Scientist: What is the target, and where does the binder sit on it?

Colleague: It is an anti-sigma factor antagonist from Streptomyces. The binder, an antibody Fv, covers a mostly helical surface where leucines lie among charged side chains. The structures are modelled, so every effect on binding is a prediction rather than a measurement.

Scientist: Here is the target: MDAPGVPAEHALLILEAPFTDPPAHVLTVRGVIGIEDEEELTGAFARATASGDPVIIDLAALSHDDELLLGLLLTAQRACRLILVGPLPPLFVQRLDRTCTHDLFSVQPSLTRALADLTS

And the starting design: VH: QVQLVQSGAEVKKPGASVKVSCKASGYTFTDGVINWMRQAPGQGLEWMGWINTDTGVSTYADKFQGRVTFTLDTSISTAYMELSRLRSDDTAVYYCARISFKKDDGEGGTAIWGQGTLVTVSS VL: DVVMTQSPLSLPVTLGQPASISCRSSQSFLHSYGDLFLHWYLQKPGQSPQLLIYLLSDRASGVPDRFSGSGSGTDFTLKISRVEAEDVGVYYCMQSFHDPPTFGQGTKLEIK

This is the structural model for those sequences.
Amino acid sequence: MDAPGVPAEHALLILEAPFTDPPAHVLTVRGVIGIEDEEELTGAFARATASGDPVIIDLAALSHDDELLLGLLLTAQRACRLILVGPLPPLFVQRLDRTCTHDLFSVQPSLTRALADLTS
Amino acid sequence: QVQLVQSGAEVKKPGASVKVSCKASGYTFTDGVINWMRQAPGQGLEWMGWINTDTGVSTYADKFQGRVTFTLDTSISTAYMELSRLRSDDTAVYYCARISFKKDDGEGGTAIWGQGTLVTVSS
Amino acid sequence: DVVMTQSPLSLPVTLGQPASISCRSSQSFLHSYGDLFLHWYLQKPGQSPQLLIYLLSDRASGVPDRFSGSGSGTDFTLKISRVEAEDVGVYYCMQSFHDPPTFGQGTKLEIK
């Protein structure tokens, strides 16, 4: 990597999108979560859950998770209605299975389906 | 009503294999994982691994990698654990378990364990 | 593998008195979110293990409120405010934060 400011191909990217109809906050988490990403990811979750509106976490483009993500998801679920958008990364599914937490989360196949679930 | 019923006790010689069954009833079998543990006589619990009953993906503890296989027959809601090349220190009670932290009916999470299967390996 | 060390290994208690069991992990669970993946099981004599406390401090279905769990970092505690005869058995802590999941060696609680 010779040029300054060129991001790593798999660097973490978080996109935050508020919705008003229905009210919701969408976090899209892409790439690879490393231990150095704790502050950024924690901050994004704190902002998304601040209003108490439903939160949708889109994990379909997440390549590799970290232990941090599951803890943040459990914390968010205690604060608000939480829906995940999959497919979930295979290693994250293994983490859910290891921790016996897979049945704590609602998983939808797309953002469109997750938003529809909020209005039903 | 949720139950895990295991196959009966087995006596084996060193070098043999054993296959323990774990039949589920009272819940949707493909909705979670089956964990496998063992407990040697007078000793504590040891995790062996788990199988995701929806995907069929197994994870094995390193200690058992290459000797243990988990399989499913979803048509009869049954999980299996096969342990090969048995040694005398494999003598233990083998348990299957389903653990769910979902709070159904306002109660806390649950763990359903099979009754255990004693496997005795004697030389 | 993470080693979970329980203390004491043998715990004789007078009926109606409080009891406390310590569980210490050989590795930190990194931050408070990881501390959630500490669980407690009870194995009563002649029975399969049963879930007692999960996700650090949540009581499993049917567990009375005299049982409580707490802790952080590497040090975790199960407390029984008033021991009853039905509490006899072996208590195991178990961590599921690090792969593989591991159990403590057990604490045998007996009425003296």
């Amino acid at each position: 990597m010779d040029a300054p400011g060129v991001p790593a191909e798999h660097a973490l990217l978080i996109l935050e999108a508020p919705f008003t109809d229905p009210p919701a906050h969408v976090l899209t988490v892409r790439g690879v979560i490393g231990i150095e990403d704790e502050e950024e990811l924690t901050g994004a979750f704190a902002r998304a859950t601040a209003s108490g509106d439903p939160v949708i976490i889109d994990l379909a483009a997440l390549s590799h998770d970290d232990e941090l993500l599951l803890g943040l998801l459990l914390t968010a679920q205690r604060a608000c209605r939480l829906i995940l958008v999959g497919p979930l990364p295979p290693l994250f599914v293994q983490r859910l299975d290891r921790t016996c937490t897979h049945d704590l989360f609602s998983v939808q196949p797309s953002l469109t389906r997750a938003l529809a679930d909020l209005t039903s | 009503q949720v139950q895990l019923v295991q196959s009966g006790a087995e006596v084996k010689k060193p070098g043999a294999s054993v296959k323990v069954s774990c039949k589920a009833s009272g819940y949707t079998f493909t909705d979670g994982v089956i964990n496998w543990m063992r407990q040697a006589p007078g000793q504590g619990l040891e995790w062996m691994g788990w199988i995701n009953t929806d995907t069929g993906v197994s994870t094995y503890a390193d200690k058992f990698q290459g000797r243990v296989t988990f399989t499913l027959d979803t048509s009869i809601s049954t999980a299996y654990m096969e342990l090969s090349r048995l040694r005398s220190d494999d003598t233990a009670v083998y348990y299957c378990a389903r653990i769910s932290f979902k709070k159904d009916d306002g109660e806390g999470g649950t763990a359903i364990w099979g009754q255990g299967t004693l496997v005795t390996v004697s030389s | 593998d993470v080693v979970m060390t329980q203390s004491p290994l043998s715990l004789p208690v007078t009926l109606g008195q409080p009891a406390s069991i310590s569980c210490r992990s050989s590795q930190s669970f990194l931050h408070s979110y990881g501390d959630l993946f500490l669980h407690w099981y009870l194995q009563k004599p002649g029975q399969s293990p049963q879930l007692l406390i999960y996700l650090l401090s949540d009581r499993a279905s049917g567990v009375p409120d005299r049982f409580s769990g707490s802790g952080s970092g590497t040090d975790f505690t199960l407390k029984i405010s008033r021991v009853e005869a039905e509490d006899v058995g072996v208590y195991y802590c178990m961590q599921s934060f690090h792969d593989p999941p591991t159990f403590g060696q057990g604490t045998k609680l007996e009425i003296k």

How do they meet?

Colleague: I number each chain sequentially and mark binder residues as heavy or light. The heavy chain meets the target between Asp97 and Leu104, while the light chain covers target residues from Glu67 to Arg78, plus Arg98 and Thr99.

Scientist: Round one puts tyrosine in place of heavy Phe101 and histidine in place of heavy Lys102. The phenylalanine rests on target Cys100, Thr101 and Leu104, the lysine on Asp103. What happens?

Colleague: The pair ranks lower than the start. The histidine stays against target Asp103. The tyrosine meets target Thr99 and Cys100, making a backbone hydrogen bond with the latter, but leaves Thr101 and Leu104. That lost packing may be the cost, as may the lost positive charge.

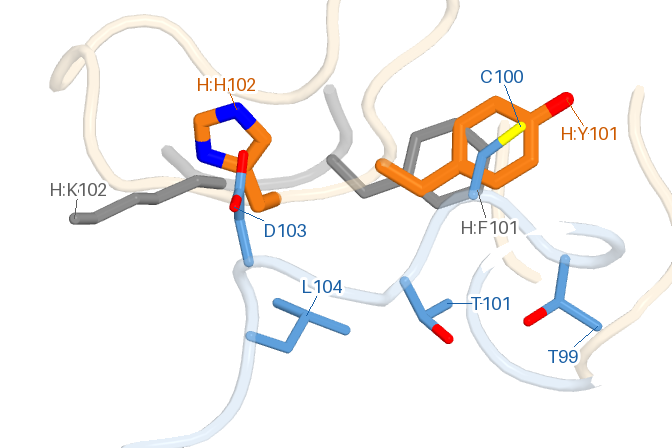
Tyrosine in place of heavy Phe101 and histidine in place of heavy Lys102, old side chains gray and new ones orange, with target Cys100, Asp103 and Leu104 in blue. The close-ups each come from a single predicted structure, whose polar contacts are dashed; the description keeps to bonds found in a majority of the models.

Scientist: What about lysine in place of heavy Trp50, which lies against target Asp97, with asparagine in place of light His31, which touches target Leu68?

Colleague: That is predicted to weaken binding greatly. The binder has no reliable placement, so contacts cannot explain the drop, and neither edit can be singled out.

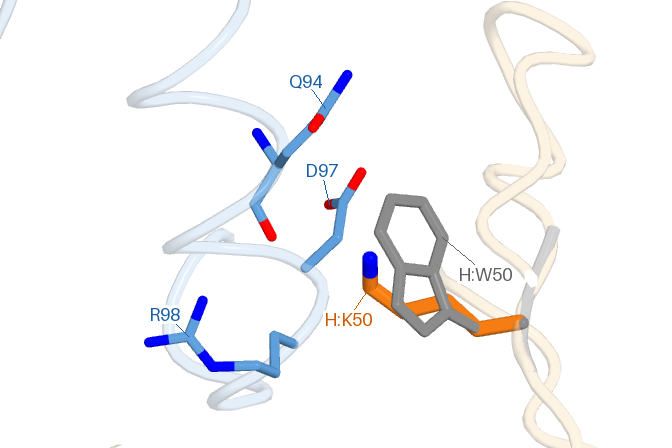
Lysine in place of heavy Trp50, overlaid on the earlier design's pose beside target Gln94, Asp97 and Arg98.

Scientist: Light Phe97 touches target Glu67, and its backbone hydrogen-bonds to target Arg98. How does tyrosine do in its place?

Colleague: It ranks about level, so the start remains the running best. Both contacts persist, suggesting the hydroxyl adds little. Light His31 gains contacts with target Glu67 and the Leu68 backbone, without evident benefit.

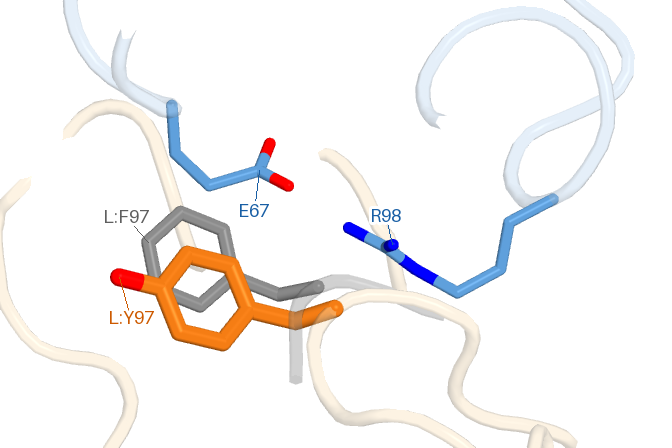
Tyrosine in place of light Phe97, with target Glu67 and Arg98.

Scientist: And tyrosine in place of heavy Trp50, the ring on target Asp97?

Colleague: It outperforms the start in silico and becomes the running best. The tyrosine lies against both Asp97 and Arg98 of the target, and light His31 gains a hydrogen bond to target Glu38. A smaller aromatic ring may fit this polar stretch better.

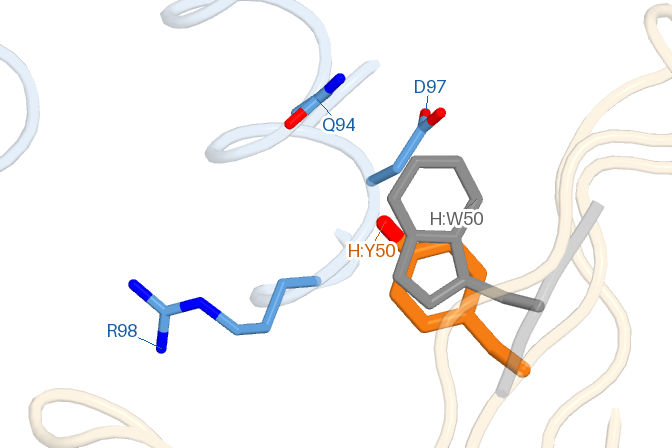
Tyrosine in place of heavy Trp50, with target Gln94, Asp97 and Arg98.

Scientist: Building on that, round five puts valine in place of light Leu55, which touches target Leu74 and bonds through its backbone to target Arg78. How does it rank?

Colleague: Far lower. The backbone bond survives, but the Leu74 contact goes, probably because valine is shorter. Light Phe37 also loses its packing against target Gly71, as does light His31 against target Glu38.

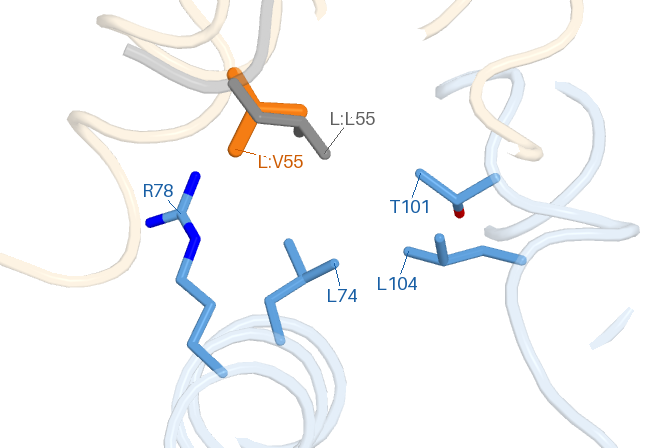
Valine in place of light Leu55, near target Leu74 and Arg78.

Scientist: The backbone of light Ser96 hydrogen-bonds to target Arg98. What does threonine do in its place?

Colleague: Predicted binding is essentially unchanged, and serine stays. The bond persists, as one might expect of a backbone contact. Threonine adds packing against target Thr99 while light Phe37 loses target Gly71, perhaps an even trade.

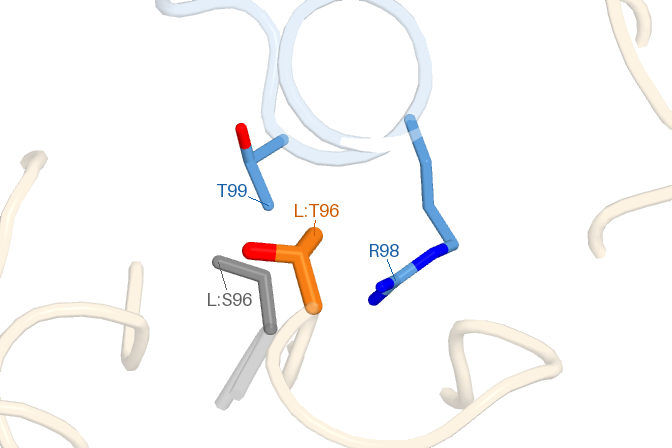
Threonine in place of light Ser96, with target Arg98 and Thr99.

Scientist: Next come serine in place of light His31 and glutamine in place of light Leu55. The histidine contacts target Glu38 and Leu68, the leucine target Leu74 and Arg78. The result?

Colleague: Together they are predicted to strengthen binding, and both carry forward. The serine only grazes target Leu68, while the glutamine hydrogen-bonds to target Arg78. Like valine, glutamine gives up Leu74, but its amide can accept a bond from arginine, which may compensate. Either edit could be responsible, though.

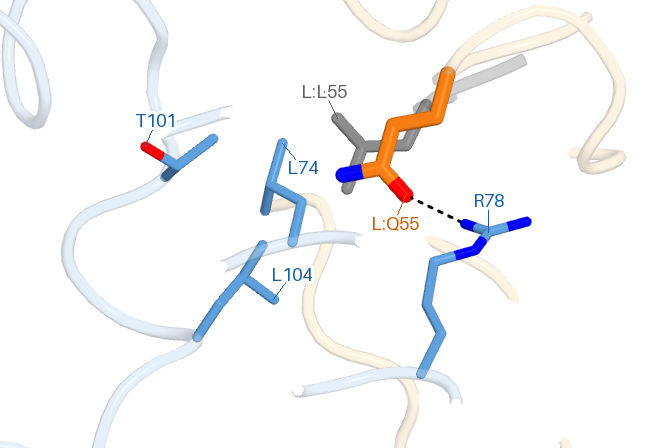
Glutamine in place of light Leu55, near target Leu74 and Arg78.

Scientist: Round eight has valine in place of heavy Ile99, which touches target Cys100, and glutamine in place of light Phe37, which nestles among target Leu70, Gly71, Leu74 and Thr99. How does it fare?

Colleague: It badly underperforms the running best in silico. Valine keeps its contact, but glutamine retains only target Thr99, and light Tyr33 loses target Thr42. I suspect the polar amide suits those leucines poorly, although this round cannot separate the edits.

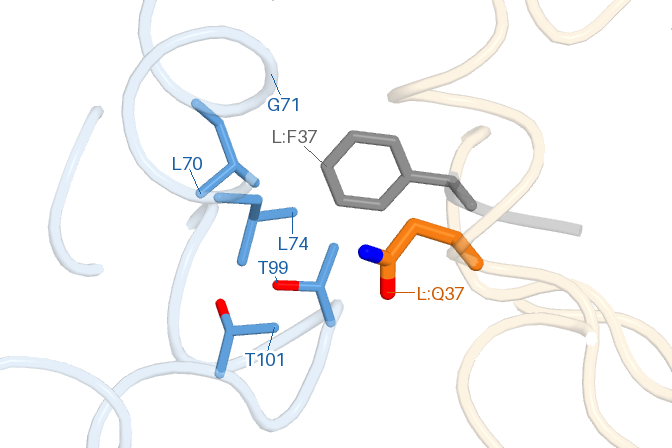
Glutamine in place of light Phe37, with target Leu70, Gly71, Leu74 and Thr99.

Scientist: Suppose glutamine in place of light Phe37 comes with arginine in place of heavy Gly32, which has no lasting contact with the target?

Colleague: That ranks far lower too. The arginine forms a salt bridge with target Asp103, but the glutamine and light Tyr33 shed the same contacts as before. Either edit, or both, could be costly.

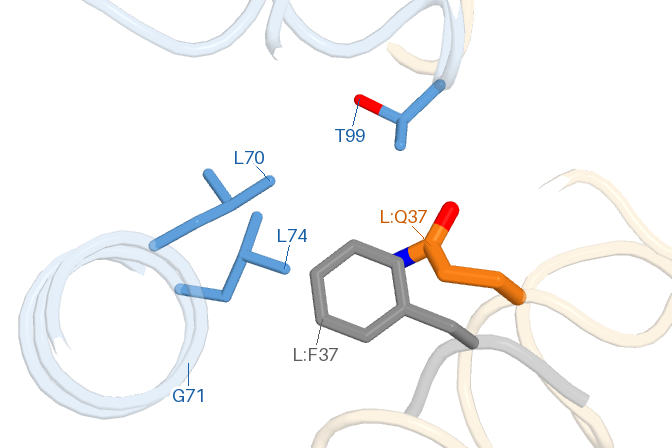
Target Leu70, Gly71, Leu74 and Thr99 around glutamine in place of light Phe37.

Scientist: And the same glutamine edit with histidine in place of light Ser31, which just brushes target Leu68?

Colleague: It is predicted to impair binding severely. The histidine hydrogen-bonds to target Glu67, but the glutamine again holds only target Thr99, and light Tyr33 loses target Thr75. Suspicion grows around the shared edit.

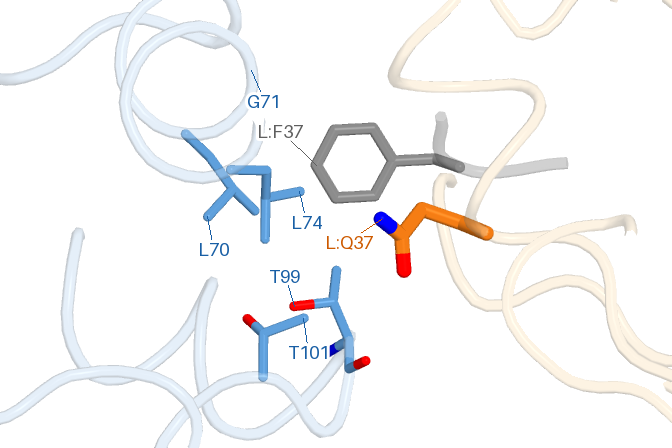
Glutamine in place of light Phe37, beside target Leu70, Leu74, Thr99 and Thr101.

Scientist: What does arginine do alone in place of heavy Gly32, where glycine has no steady partner?

Colleague: It ranks far below the running best, despite lying against target Asp103 and forming a salt bridge with it. The contacts don't explain this. Perhaps the loop, as it stands, accommodates a large side chain poorly.

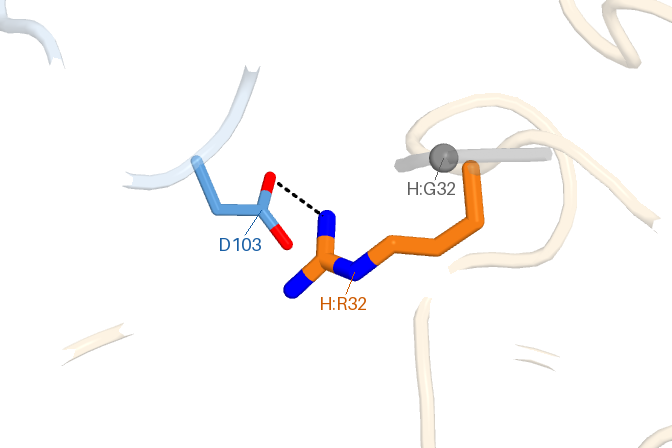
Arginine in place of heavy Gly32, with target Asp103.

Scientist: Round twelve pairs arginine in place of heavy Gly32 with leucine in place of heavy Asn35, which scarcely reaches target Cys100. What then?

Colleague: The pair is predicted to improve binding and becomes the running best. Leucine settles against target Cys100, and the arginine now forms a salt bridge with target Asp97 and a hydrogen bond with target His102. Light Ser96 loses target Thr99. The nonpolar leucine may seat the loop so that arginine finds better partners, but without a leucine-only variant the credit stays uncertain.

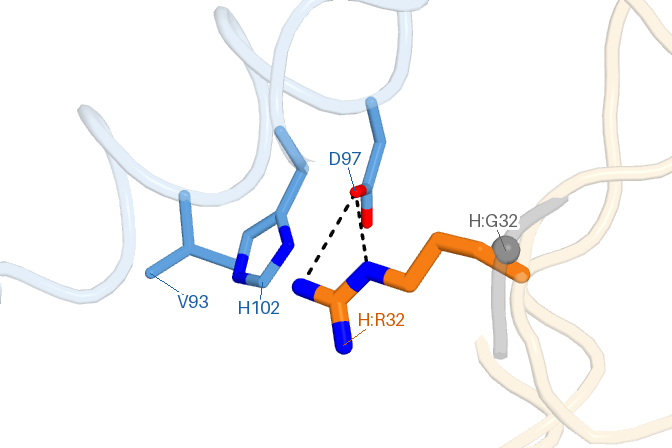
Arginine in place of heavy Gly32, with target Val93, Asp97 and His102.

Scientist: On that design, what about just glutamine in place of light Phe37, whose ring still covers target Leu70, Gly71, Leu74 and Thr99?

Colleague: Predicted binding weakens sharply. Only the Thr99 contact remains. This isolates the edit, and suggests that the target's leucine patch needs a large nonpolar partner.

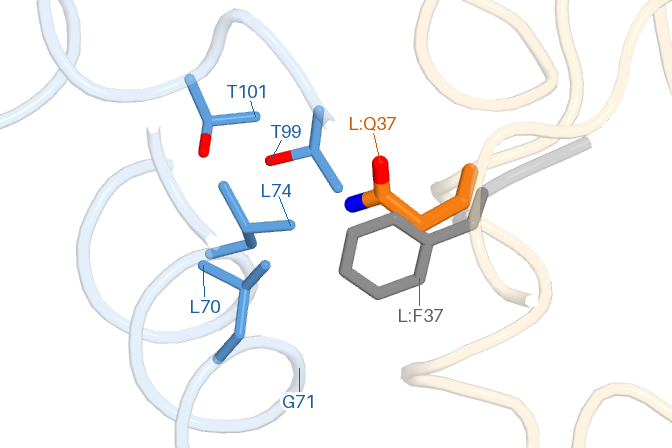
Glutamine in place of light Phe37, shown with target Leu70, Gly71, Leu74 and Thr99.

Scientist: Heavy Tyr50 now touches target Asp97 and Arg98 and hydrogen-bonds to the backbone of target Gln94. What if tryptophan takes its place?

Colleague: It underperforms in silico, so tyrosine stays. Tryptophan touches only target Arg98 and lacks the hydroxyl for the Gln94 bond. Some packing appears elsewhere, but heavy Arg32 loses its salt bridge to target Asp97, so the larger ring may disturb its neighbours.

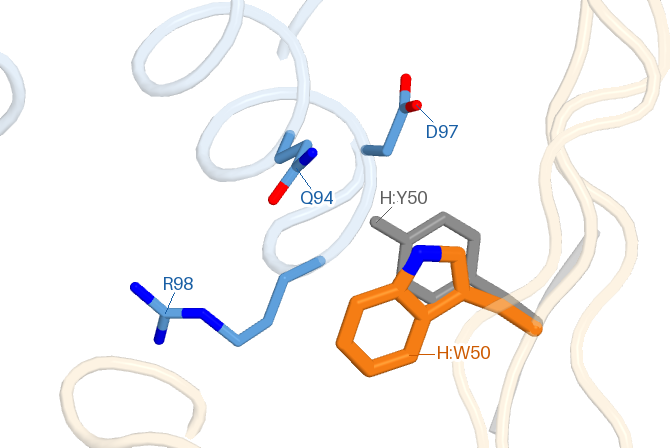
Tryptophan in place of heavy Tyr50, with target Gln94, Asp97 and Arg98.

Scientist: How about glycine in place of heavy Arg32, the partner of target Asp97 and His102, with glutamate in place of light Asp99, which rests on target Arg98?

Colleague: That ranks far lower. Glutamate gains a salt bridge to target Arg98, but glycine merely skims target His102. Packing shifts elsewhere too, with light Tyr33 losing target Thr42 and light Phe37 losing target Gly71. Removing the arginine plausibly hurts, though the glutamate may contribute.

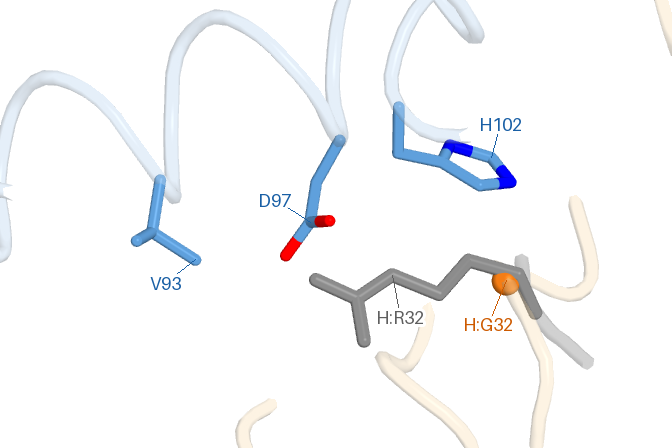
Glycine in place of heavy Arg32, with target Val93, Asp97 and His102.

Scientist: Which design is best overall?

Colleague: The one from round twelve, with heavy Arg32, Leu35 and Tyr50 and light Ser31 and Gln55. It ranks far higher than the start, and its interface is modelled with confidence.

Its sequence is: VH: QVQLVQSGAEVKKPGASVKVSCKASGYTFTDRVILWMRQAPGQGLEWMGYINTDTGVSTYADKFQGRVTFTLDTSISTAYMELSRLRSDDTAVYYCARISFKKDDGEGGTAIWGQGTLVTVSS VL: DVVMTQSPLSLPVTLGQPASISCRSSQSFLSSYGDLFLHWYLQKPGQSPQLLIYQLSDRASGVPDRFSGSGSGTDFTLKISRVEAEDVGVYYCMQSFHDPPTFGQGTKLEIK

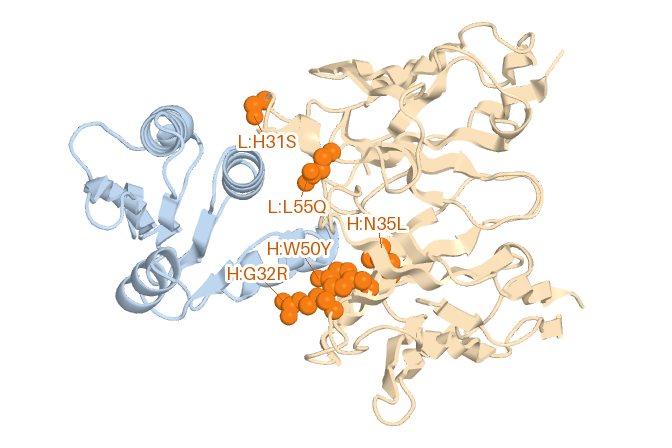
The final complex, target pale blue and binder pale orange, with side chains that differ from the start as orange spheres.

Scientist: So what does this target want from a binder?

Colleague: The predictions favor aromatic cover for its leucines, with light Phe37 on target Leu70 and Leu74 and light Tyr33 on target Leu68 and Leu72. Around target Cys100, the preferred design has nonpolar heavy Leu35, Ile99 and Phe101.

The charged parts get polar partners. Heavy Tyr50 is favored over tryptophan beside target Asp97 and Arg98, and heavy Arg32 bridges to Asp97 when heavy Leu35 accompanies it. Light Gln55 and Asp58 engage target Arg78, and heavy Ser100 bonds to target Asp103.

The predictions argue against glutamine at light 37, valine at light 55, and arginine at heavy 32 without that leucine. They also discourage counting on a new salt bridge alone, since several variants gain one and still rank far lower.